Fitting a nanobody to a ribosome-associated protein

The site on this ribosome-associated protein from Oscillospiraceae mixes greasy and charged side chains across helix, strand and loop. Its chemical problem is how to cover nonpolar surface without stripping water from polar groups that then find no partner. All structures here are computed, and each effect on binding is a judgment drawn from a modelled interface, with nothing measured.

Target sequence: MQKIKVPIRTEYIKMDSLLKFAGVADTGGMAKEIIEQGEVTLDGETVVQRGKKVRPGMTVQVGLDVLIEVTSA

Starting nanobody: QVQLQESGGGLVQAGGSLRLSCAASGSTFDIFRMGWYRQAPGKQRELVAAILSDGSTLYANSVKGRFTISRDNAANTVYLQMNSLKPEDTAVYYCNVKLPYDPENPDGYWGQGTQVTVSS

Predicted structure:
């Protein structure tokens, strides 16, 4: 499990943008597929909407491989 | 704004080594991530390696064990040590710097690219 802290300057980041920005997905299409296949949780709950808003303090897990902690910049 | 200056590319025989450098200047105090991408002809740009401000690293599976990324935080410079080079490593290598997420510049700043050519 790799842990990544991702600082954002905005109030939120969309889930697909987060996966691209963190480097988990190389393209928006890849991010969409990962999310829609149910591989992503937000604070422990599965999310399938690519546009789900993620805010500082929230944690995103992608499968068993990556844990993203979103922080305020 | 951030300006990037890459160096270290060139022609090398298979099995050889190269070291790439990328110096960042300008508004650099909050750099979140520095790294290297590469693009071979006819292929999409792919992440090679990245290093975050906390020192954690990411590597593409194809380069693990052969490439080492490091950074000098005081100089805002990132390095890529490339050992055991193979012809499939031939590509233009781009330095990339990311600041905290902002929708106006989500991809950050890019270098001009440096050619790495590995001959058999």
């Amino acid at each position: 499990m790799q842990k990544i802290k991702v600082p954002i300057r905005t109030e939120y980041i969309k889930m697909d943008s987060l996966l691209k920005f963190a480097g988990v997905a190389d393209t928006g299409g890849m991010a969409k597929e990962i999310i829609e296949q149910g591989e992503v949780t937000l604070d422990g709950e599965t999310v399938v909407q690519r546009g789900k808003k993620v805010r500082p303090g929230m944690t995103v897990q992608v499968g068993l491989d990556v844990l993203i902690e979103v922080t305020s910049a | 704004q951030v300006q990037l200056q890459e160096s270290g590319g060139g022609l090398v025989q298979a099995g050889g080594s190269l070291r790439l450098s990328c110096a960042a200047s300008g508004s650099t105090f909050d750099i979140f991530r520095m790294g290297w991408y590469r693009q071979a002809p006819g292929k999409q740009r792919e992440l090679v390696a990245a290093i975050l401000s906390d020192g954690s690293t990411l590597y593409a599976n194809s380069v693990k064990g052969r490439f080492t990324i490091s950074r000098d935080n005081a100089a805002n410079t990132v390095y890529l040590q490339m050992n055991s080079l193979k012809p499939e490593d031939t590509a233009v290598y781009y330095c990339n710097v990311k600041l905290p997420y902002d929708p106006e510049n989500p991809d950050g700043y890019w270098g001009q690219g440096t050619q790495v050519t590995v001959s058999s």

Numbering is sequential along each chain, with no antibody scheme. Target residues are labelled as such, and all others are the binder's. Each design is compared with the parent sequence, the best so far.

Design 1. Q: Is Leu52Gln with Pro100Met a predicted upgrade or downgrade? A: A predicted downgrade. In the parent, CDR2's Leu52 grazes target Ile4 and Lys5, while CDR3's Pro100 rests against target Pro7, Arg9 and Ala73. The variant cannot be placed reliably. Losing proline's rigidity may matter, but so may the polar glutamine.

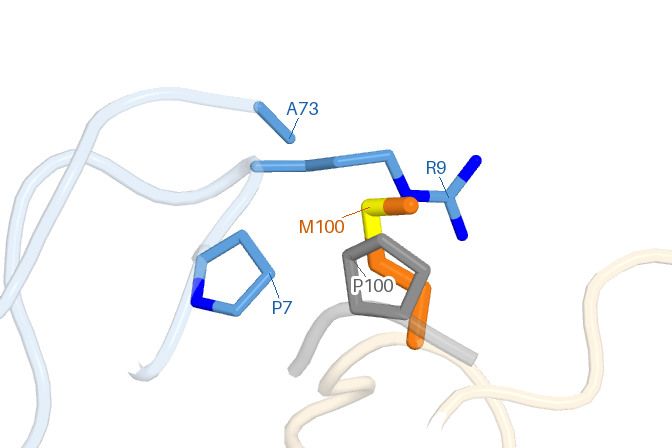
Pro100Met beside target Pro7, Arg9 and Ala73, with the old side chain gray, the new one orange and target residues blue. In every panel, a dashed line is a polar contact in that particular model; the discussion ignores those that don't recur across predictions.

Design 2. Q: Is Thr57Gln with Pro100Tyr predicted to bind worse than the parent sequence? A: Yes, far worse in the model. CDR2's Thr57 makes a backbone hydrogen bond to target Gln2 in the parent, but the variant has no dependable position. Glutamine could in principle keep that bond, casting some suspicion on bulky tyrosine in proline's place.

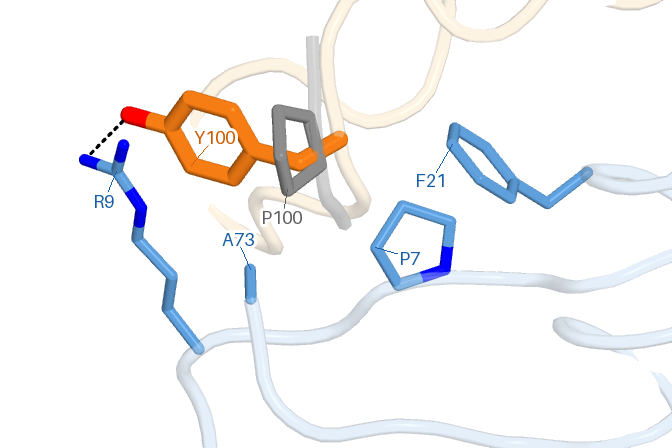
Pro100Tyr with target Pro7, Arg9, Phe21 and Ala73.

Design 3. Q: What does Tyr101Arg do to predicted binding? A: Predicted binding becomes much weaker. CDR3's Tyr101 forms backbone-to-backbone hydrogen bonds with target Pro7 and Arg9 and lies against target Ile8, Ile13 and Phe21. With arginine, no convincing complex emerges. That nonpolar patch probably suits a ring better than a positive charge.

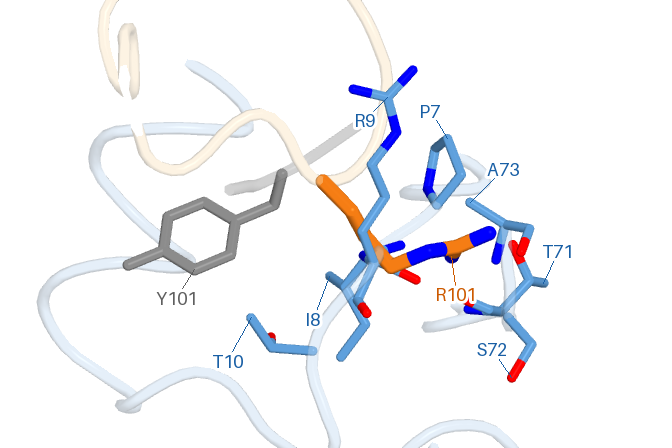
Tyr101Arg, laid onto the parent's pose, with target Pro7, Ile8, Arg9 and Thr10.

Design 4. Q: How does the combination of Asp30Pro, Leu52Met, Tyr101Thr and Pro106Leu fare? A: It is predicted to fare far worse, and its placement is uncertain. It removes the salt bridge from CDR1's Asp30 to target Arg9, along with the Tyr101 ring. Either loss could hurt. Leu52 and CDR3's Pro106, which skims target Phe21, have less contact to lose.

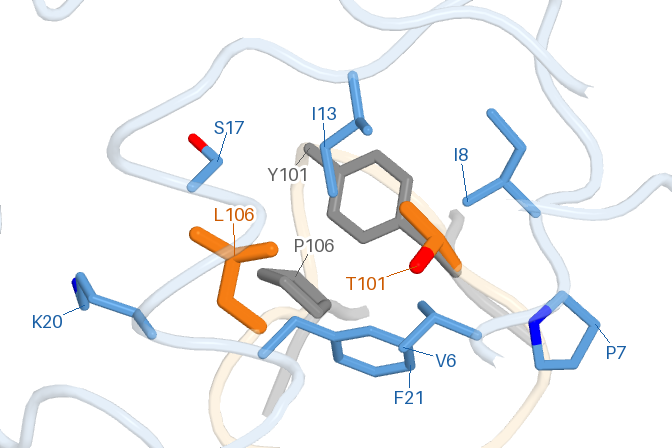
Tyr101Thr and Pro106Leu with target Ile8, Ile13, Ser17, Lys20 and Phe21.

Design 5. Q: Would the variant with Arg33Leu, Lys98Arg, Leu99Asp and Pro100Ala be preferred? A: No, the parent is predicted to bind better. In CDR1, leucine cannot make Arg33's hydrogen bond to the target Ala22 backbone. In CDR3, Ala100 loses target Ala73 but gains a backbone hydrogen bond to target Arg9, and Asp99 stays peripheral. Arg98 keeps lysine's contact with target Phe21 and adds hydrogen bonds to the target backbone at Lys20 and Phe21. Extra hydrogen bonds evidently guarantee nothing.

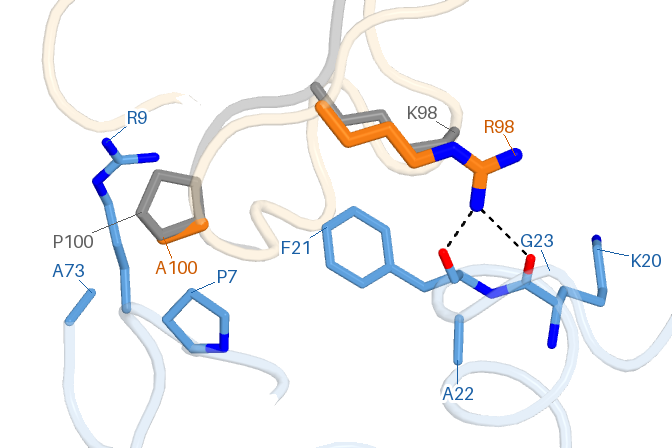
Pro100Ala and Lys98Arg with target Pro7, Arg9, Lys20, Phe21 and Ala73.

Design 6. Q: Do Phe32Leu, Arg33Gln, Thr57Gln and Leu99Glu together make an upgrade or a downgrade? A: A large predicted downgrade, with no trustworthy arrangement of the complex. In the parent, CDR1's Phe32 covers target Val6, Pro7 and Phe21. The smaller leucine may cover them poorly, although its effect cannot be separated from the others.

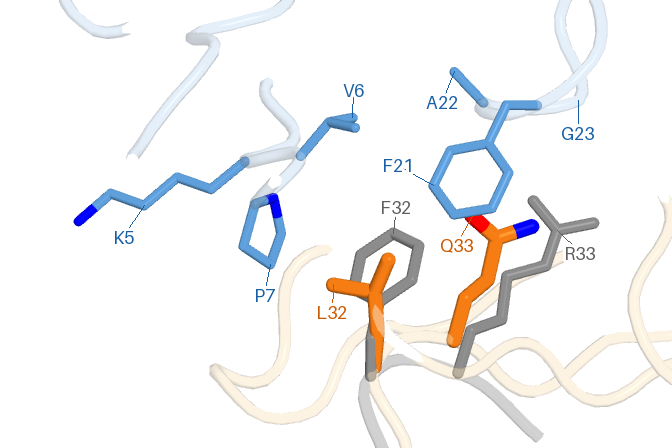
Phe32Leu and Arg33Gln with target Val6, Pro7, Phe21 and Ala22.

Design 7. Q: Is Pro103Thr expected to bind worse than the parent sequence? A: No, it is predicted to bind better, and it becomes the parent. This CDR3 position trades target Thr10 for target Ile13 and Phe21, plausibly because a freer loop brings threonine's methyl to nonpolar surface. The binder resettles: Arg33 meets target Gly23, Tyr37 meets target Asp26, and Lys98 hydrogen-bonds to the target Lys20 backbone. Asp30 loses its salt bridge, and Phe32 leaves target Val6 and Pro7.

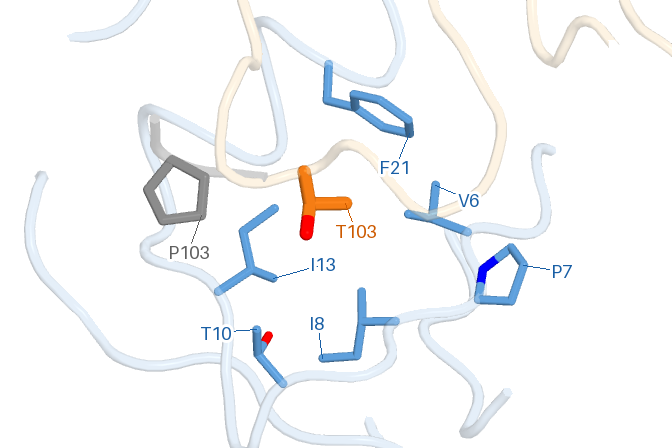
Pro103Thr, with the old binder laid onto the new pose, beside target Thr10, Ile13 and Phe21.

Design 8. Q: What consequence does Asp107Tyr have? A: Predicted binding weakens greatly. In the current parent, CDR3's Asp107 forms a salt bridge with target Lys20. Neutral tyrosine cannot, and the model finds no reliable fit. The charge pair probably helps anchor this arrangement.

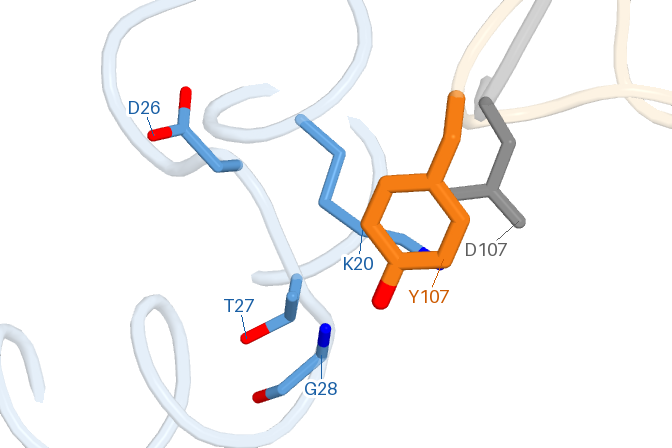
Asp107Tyr, laid onto the parent's pose, with target Lys20, Asp26 and Thr27.

Design 9. Q: How does Thr103Ser with Pro106Ile fare against the parent sequence? A: It fares worse in the prediction. Ser103 gives up target Ile13 and Phe21 and only brushes target Thr10. Ile106 keeps proline's contacts with target Ser17 and Phe21 but loses target Lys20. The binder moves, undoing the contacts with target Gly23 and Asp26. This fits a role for threonine's methyl without isolating it.

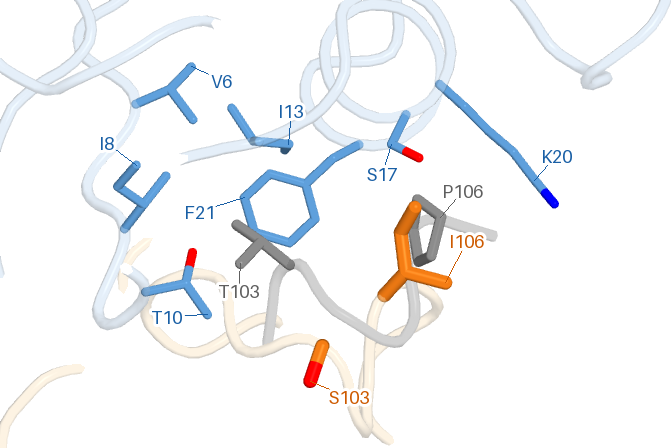
Pro106Ile and Thr103Ser with target Thr10, Ile13, Ser17, Lys20 and Phe21.

Design 10. Q: Would Arg33Trp with Leu52Val be preferred for engaging the target? A: Yes, it is predicted to bind far better and becomes the parent. Where Arg33 meets only target Gly23, Trp33 also covers target Ala22 and hydrogen-bonds to its backbone. Such small residues leave room for a flat indole, which carries its own donor. Val52 settles against target Ile4, which leucine only grazes. Phe32 regains target Val6 and Pro7, and Tyr37 hydrogen-bonds to the target Gly23 backbone. The substitutions share the credit.

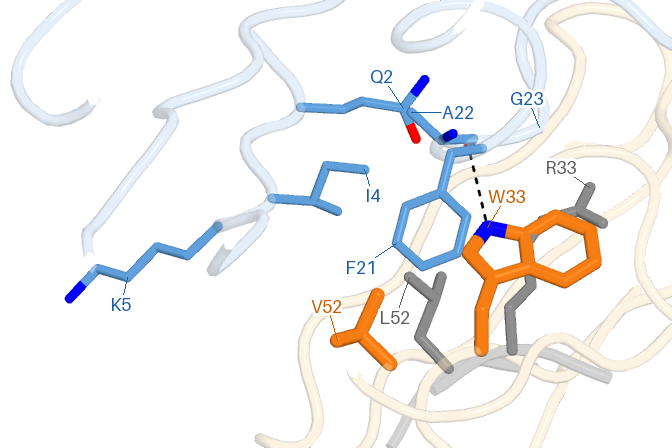
Arg33Trp and Leu52Val with target Ile4, Phe21, Ala22 and Gly23.

Design 11. Q: Is Phe29Ser an upgrade or a downgrade for binding? A: A large predicted downgrade. Neither residue at this CDR1 position makes lasting contact with the target. Yet Phe32 loses target Pro7, Trp33 its hydrogen bond, and Val52 target Ile4. Phe29 probably braces the loop from within.

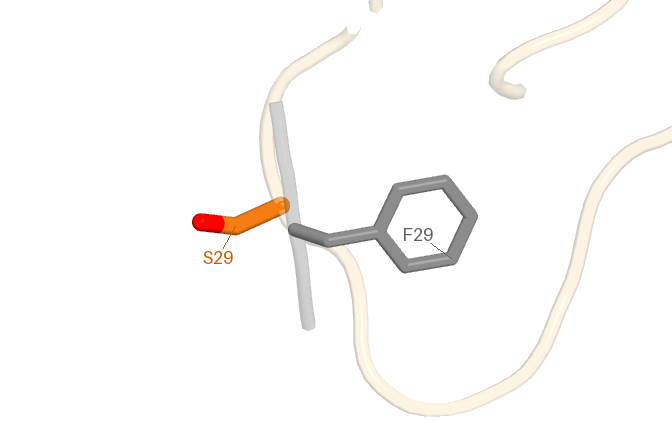
Phe29Ser, with no target residue close enough to draw.

Design 12. Q: Is Leu99Arg worse at binding than the parent sequence? A: Yes, it is predicted to be far worse. Leucine and arginine both merely skim target Phe21, so the contacts do not explain the result.

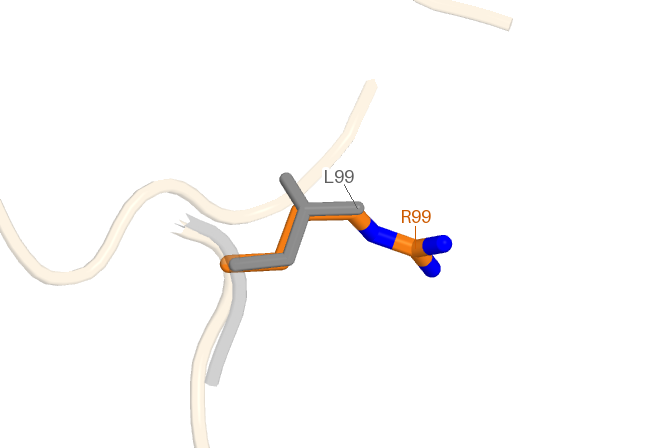
Leu99Arg, with no target residue near enough to show.

Design 13. Q: What do Phe32Tyr and Tyr101Phe together do to binding? A: Predicted binding becomes weaker. Tyr32 gains a hydrogen bond to the target Lys5 backbone and keeps target Pro7 and Phe21, but loses target Val6. Phe101 matches the parent tyrosine's contacts with target Pro7, Ile8, Arg9 and Ala73. The added hydroxyl at 32 may displace that ring, though the missing one at 101 could also matter.

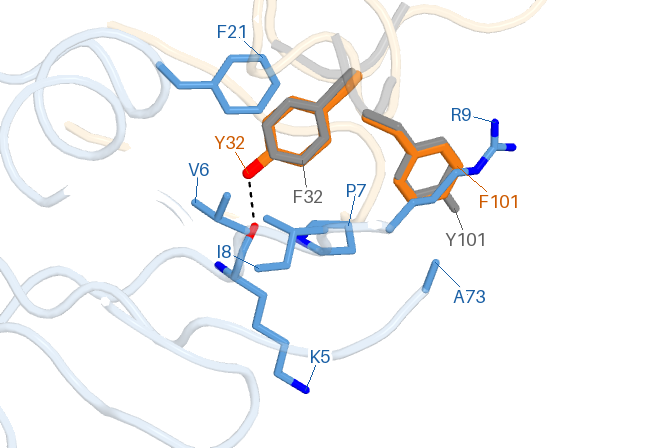
Tyr101Phe and Phe32Tyr with target Lys5, Val6, Pro7, Ile8 and Phe21.

Design 14. Q: How does the design with Trp33Arg, Met34Tyr, Val52Asn and Pro106Glu fare? A: Far worse, by prediction. Arg33 keeps the hydrogen bond to target Ala22 but loses target Gly23, and polar Asn52 leaves target Ile4. Glu106 drops target Ser17 and Lys20 and hardly reaches target Phe21. Position 34 stays clear of the target. The binder shifts, restoring Asp30's salt bridge but breaking one between Arg45 and target Asp26. Reduced packing at 33 and 52 is a plausible cause.

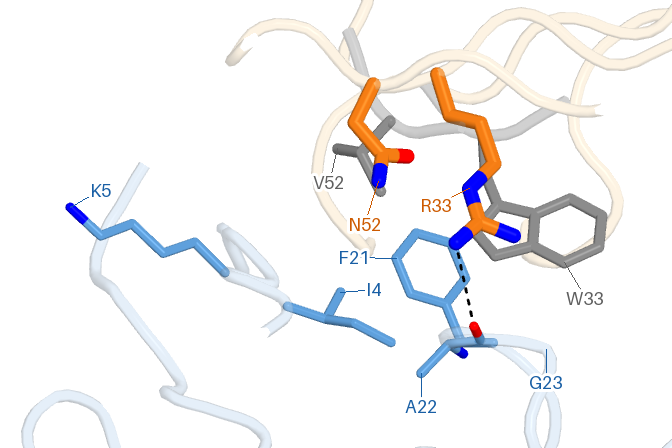
Trp33Arg and Val52Asn with target Ile4, Ala22 and Gly23.

Design 15. Q: Would Asp102Pro with Pro106Lys be preferred over the parent sequence? A: No, the parent is predicted to bind far better. Unlike the peripheral aspartate, CDR3's Pro102 sits against target Ile8, Ile13 and Phe21, but Tyr101 loses target Ile8 and Thr103 loses target Ile13. Lys106 only brushes target Ser17 and the like-charged target Lys20. The new proline may simply displace its neighbours.

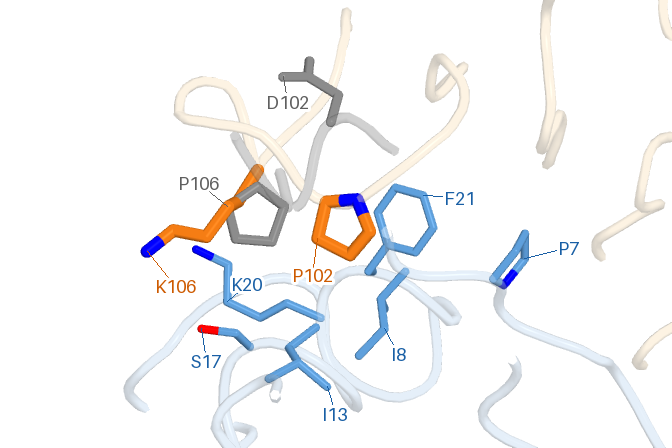
Asp102Pro and Pro106Lys with target Ile8, Ile13, Ser17, Lys20 and Phe21.

Design 16. Q: Is Ser53Thr an upgrade or a downgrade? A: Neither; it is a predicted sideways move, and the parent stays. This CDR2 position has no persistent target contact with either residue, so the extra methyl apparently matters little.

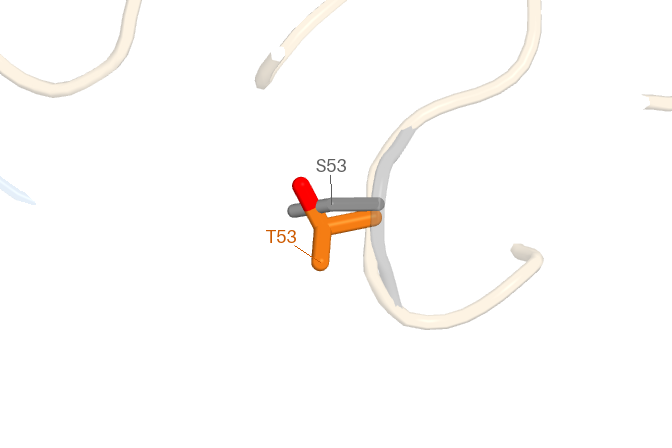
Ser53Thr, with no target residue within drawing range.

Design 17. Q: Is the combination of Ser53Thr, Leu99Arg, Tyr101Trp and Pro106Glu worse than the parent sequence? A: No, it is predicted to bind better and is kept. Trp101 makes backbone-to-backbone hydrogen bonds with target Pro7 and Arg9, retains target Ile8, and extends to target Thr10, Ile13 and Phe21. Thr53 stays out of contact, while Arg99 and Glu106 only graze target Phe21. The binder repositions, recovering Asp30's salt bridge, but Trp33 loses its hydrogen bond and Glu46 approaches the like-charged target Asp26. The broad indole is the likeliest contributor, though it is never tested alone. Leu99Arg's cost in design 12 is either offset or depends on context.

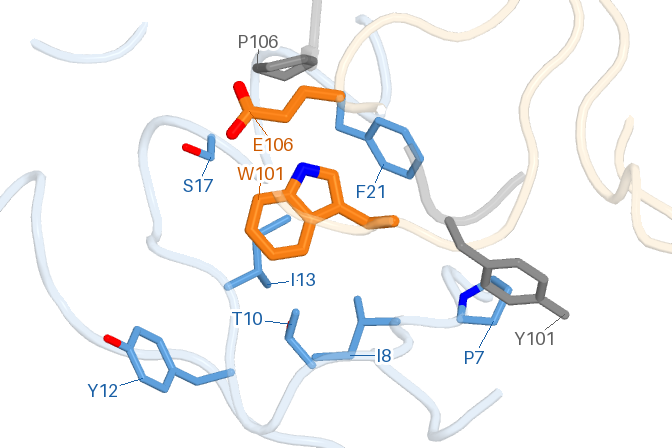
Tyr101Trp and Pro106Glu with target Pro7, Ile8, Thr10, Ile13 and Phe21.

Design 17 is the best overall, with a confidently modelled interface and far better predicted binding than the start. It carries Arg33Trp, Leu52Val, Ser53Thr, Leu99Arg, Tyr101Trp, Pro103Thr and Pro106Glu.

Final sequence: QVQLQESGGGLVQAGGSLRLSCAASGSTFDIFWMGWYRQAPGKQRELVAAIVTDGSTLYANSVKGRFTISRDNAANTVYLQMNSLKPEDTAVYYCNVKRPWDTENEDGYWGQGTQVTVSS

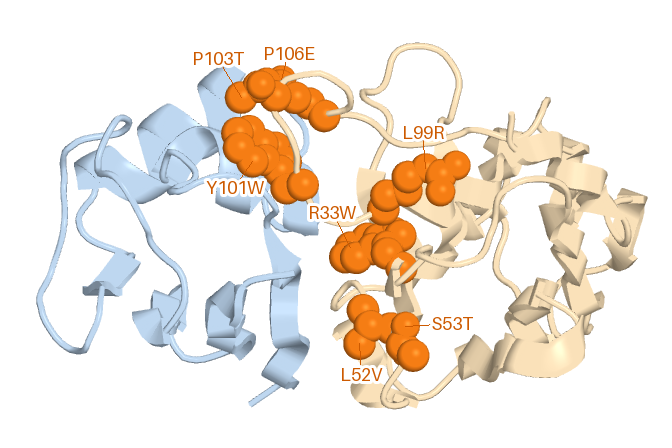
The final complex, with the target pale blue, the binder pale orange and side chains that differ from the start as orange spheres.

The predictions favor nonpolar cover for the surface around target Phe21: a large aromatic at binder position 101 whose backbone pairs with target Pro7 and Arg9, phenylalanine at 32, and proline at 100. They also favor tryptophan at 33 over target Ala22, tested together with valine at 52, and threonine at 103. Around these, Asp30 pairs with target Arg9, Lys98 bonds to the target Phe21 backbone, and Leu58 and Tyr59 hold the strand at target Gln2.

The predictions argue against arginine at 101, a small polar residue in place of Phe29, and removing Asp107's charge where it pairs with target Lys20. They also caution against accepting a new hydrogen bond or contact at the expense of existing packing.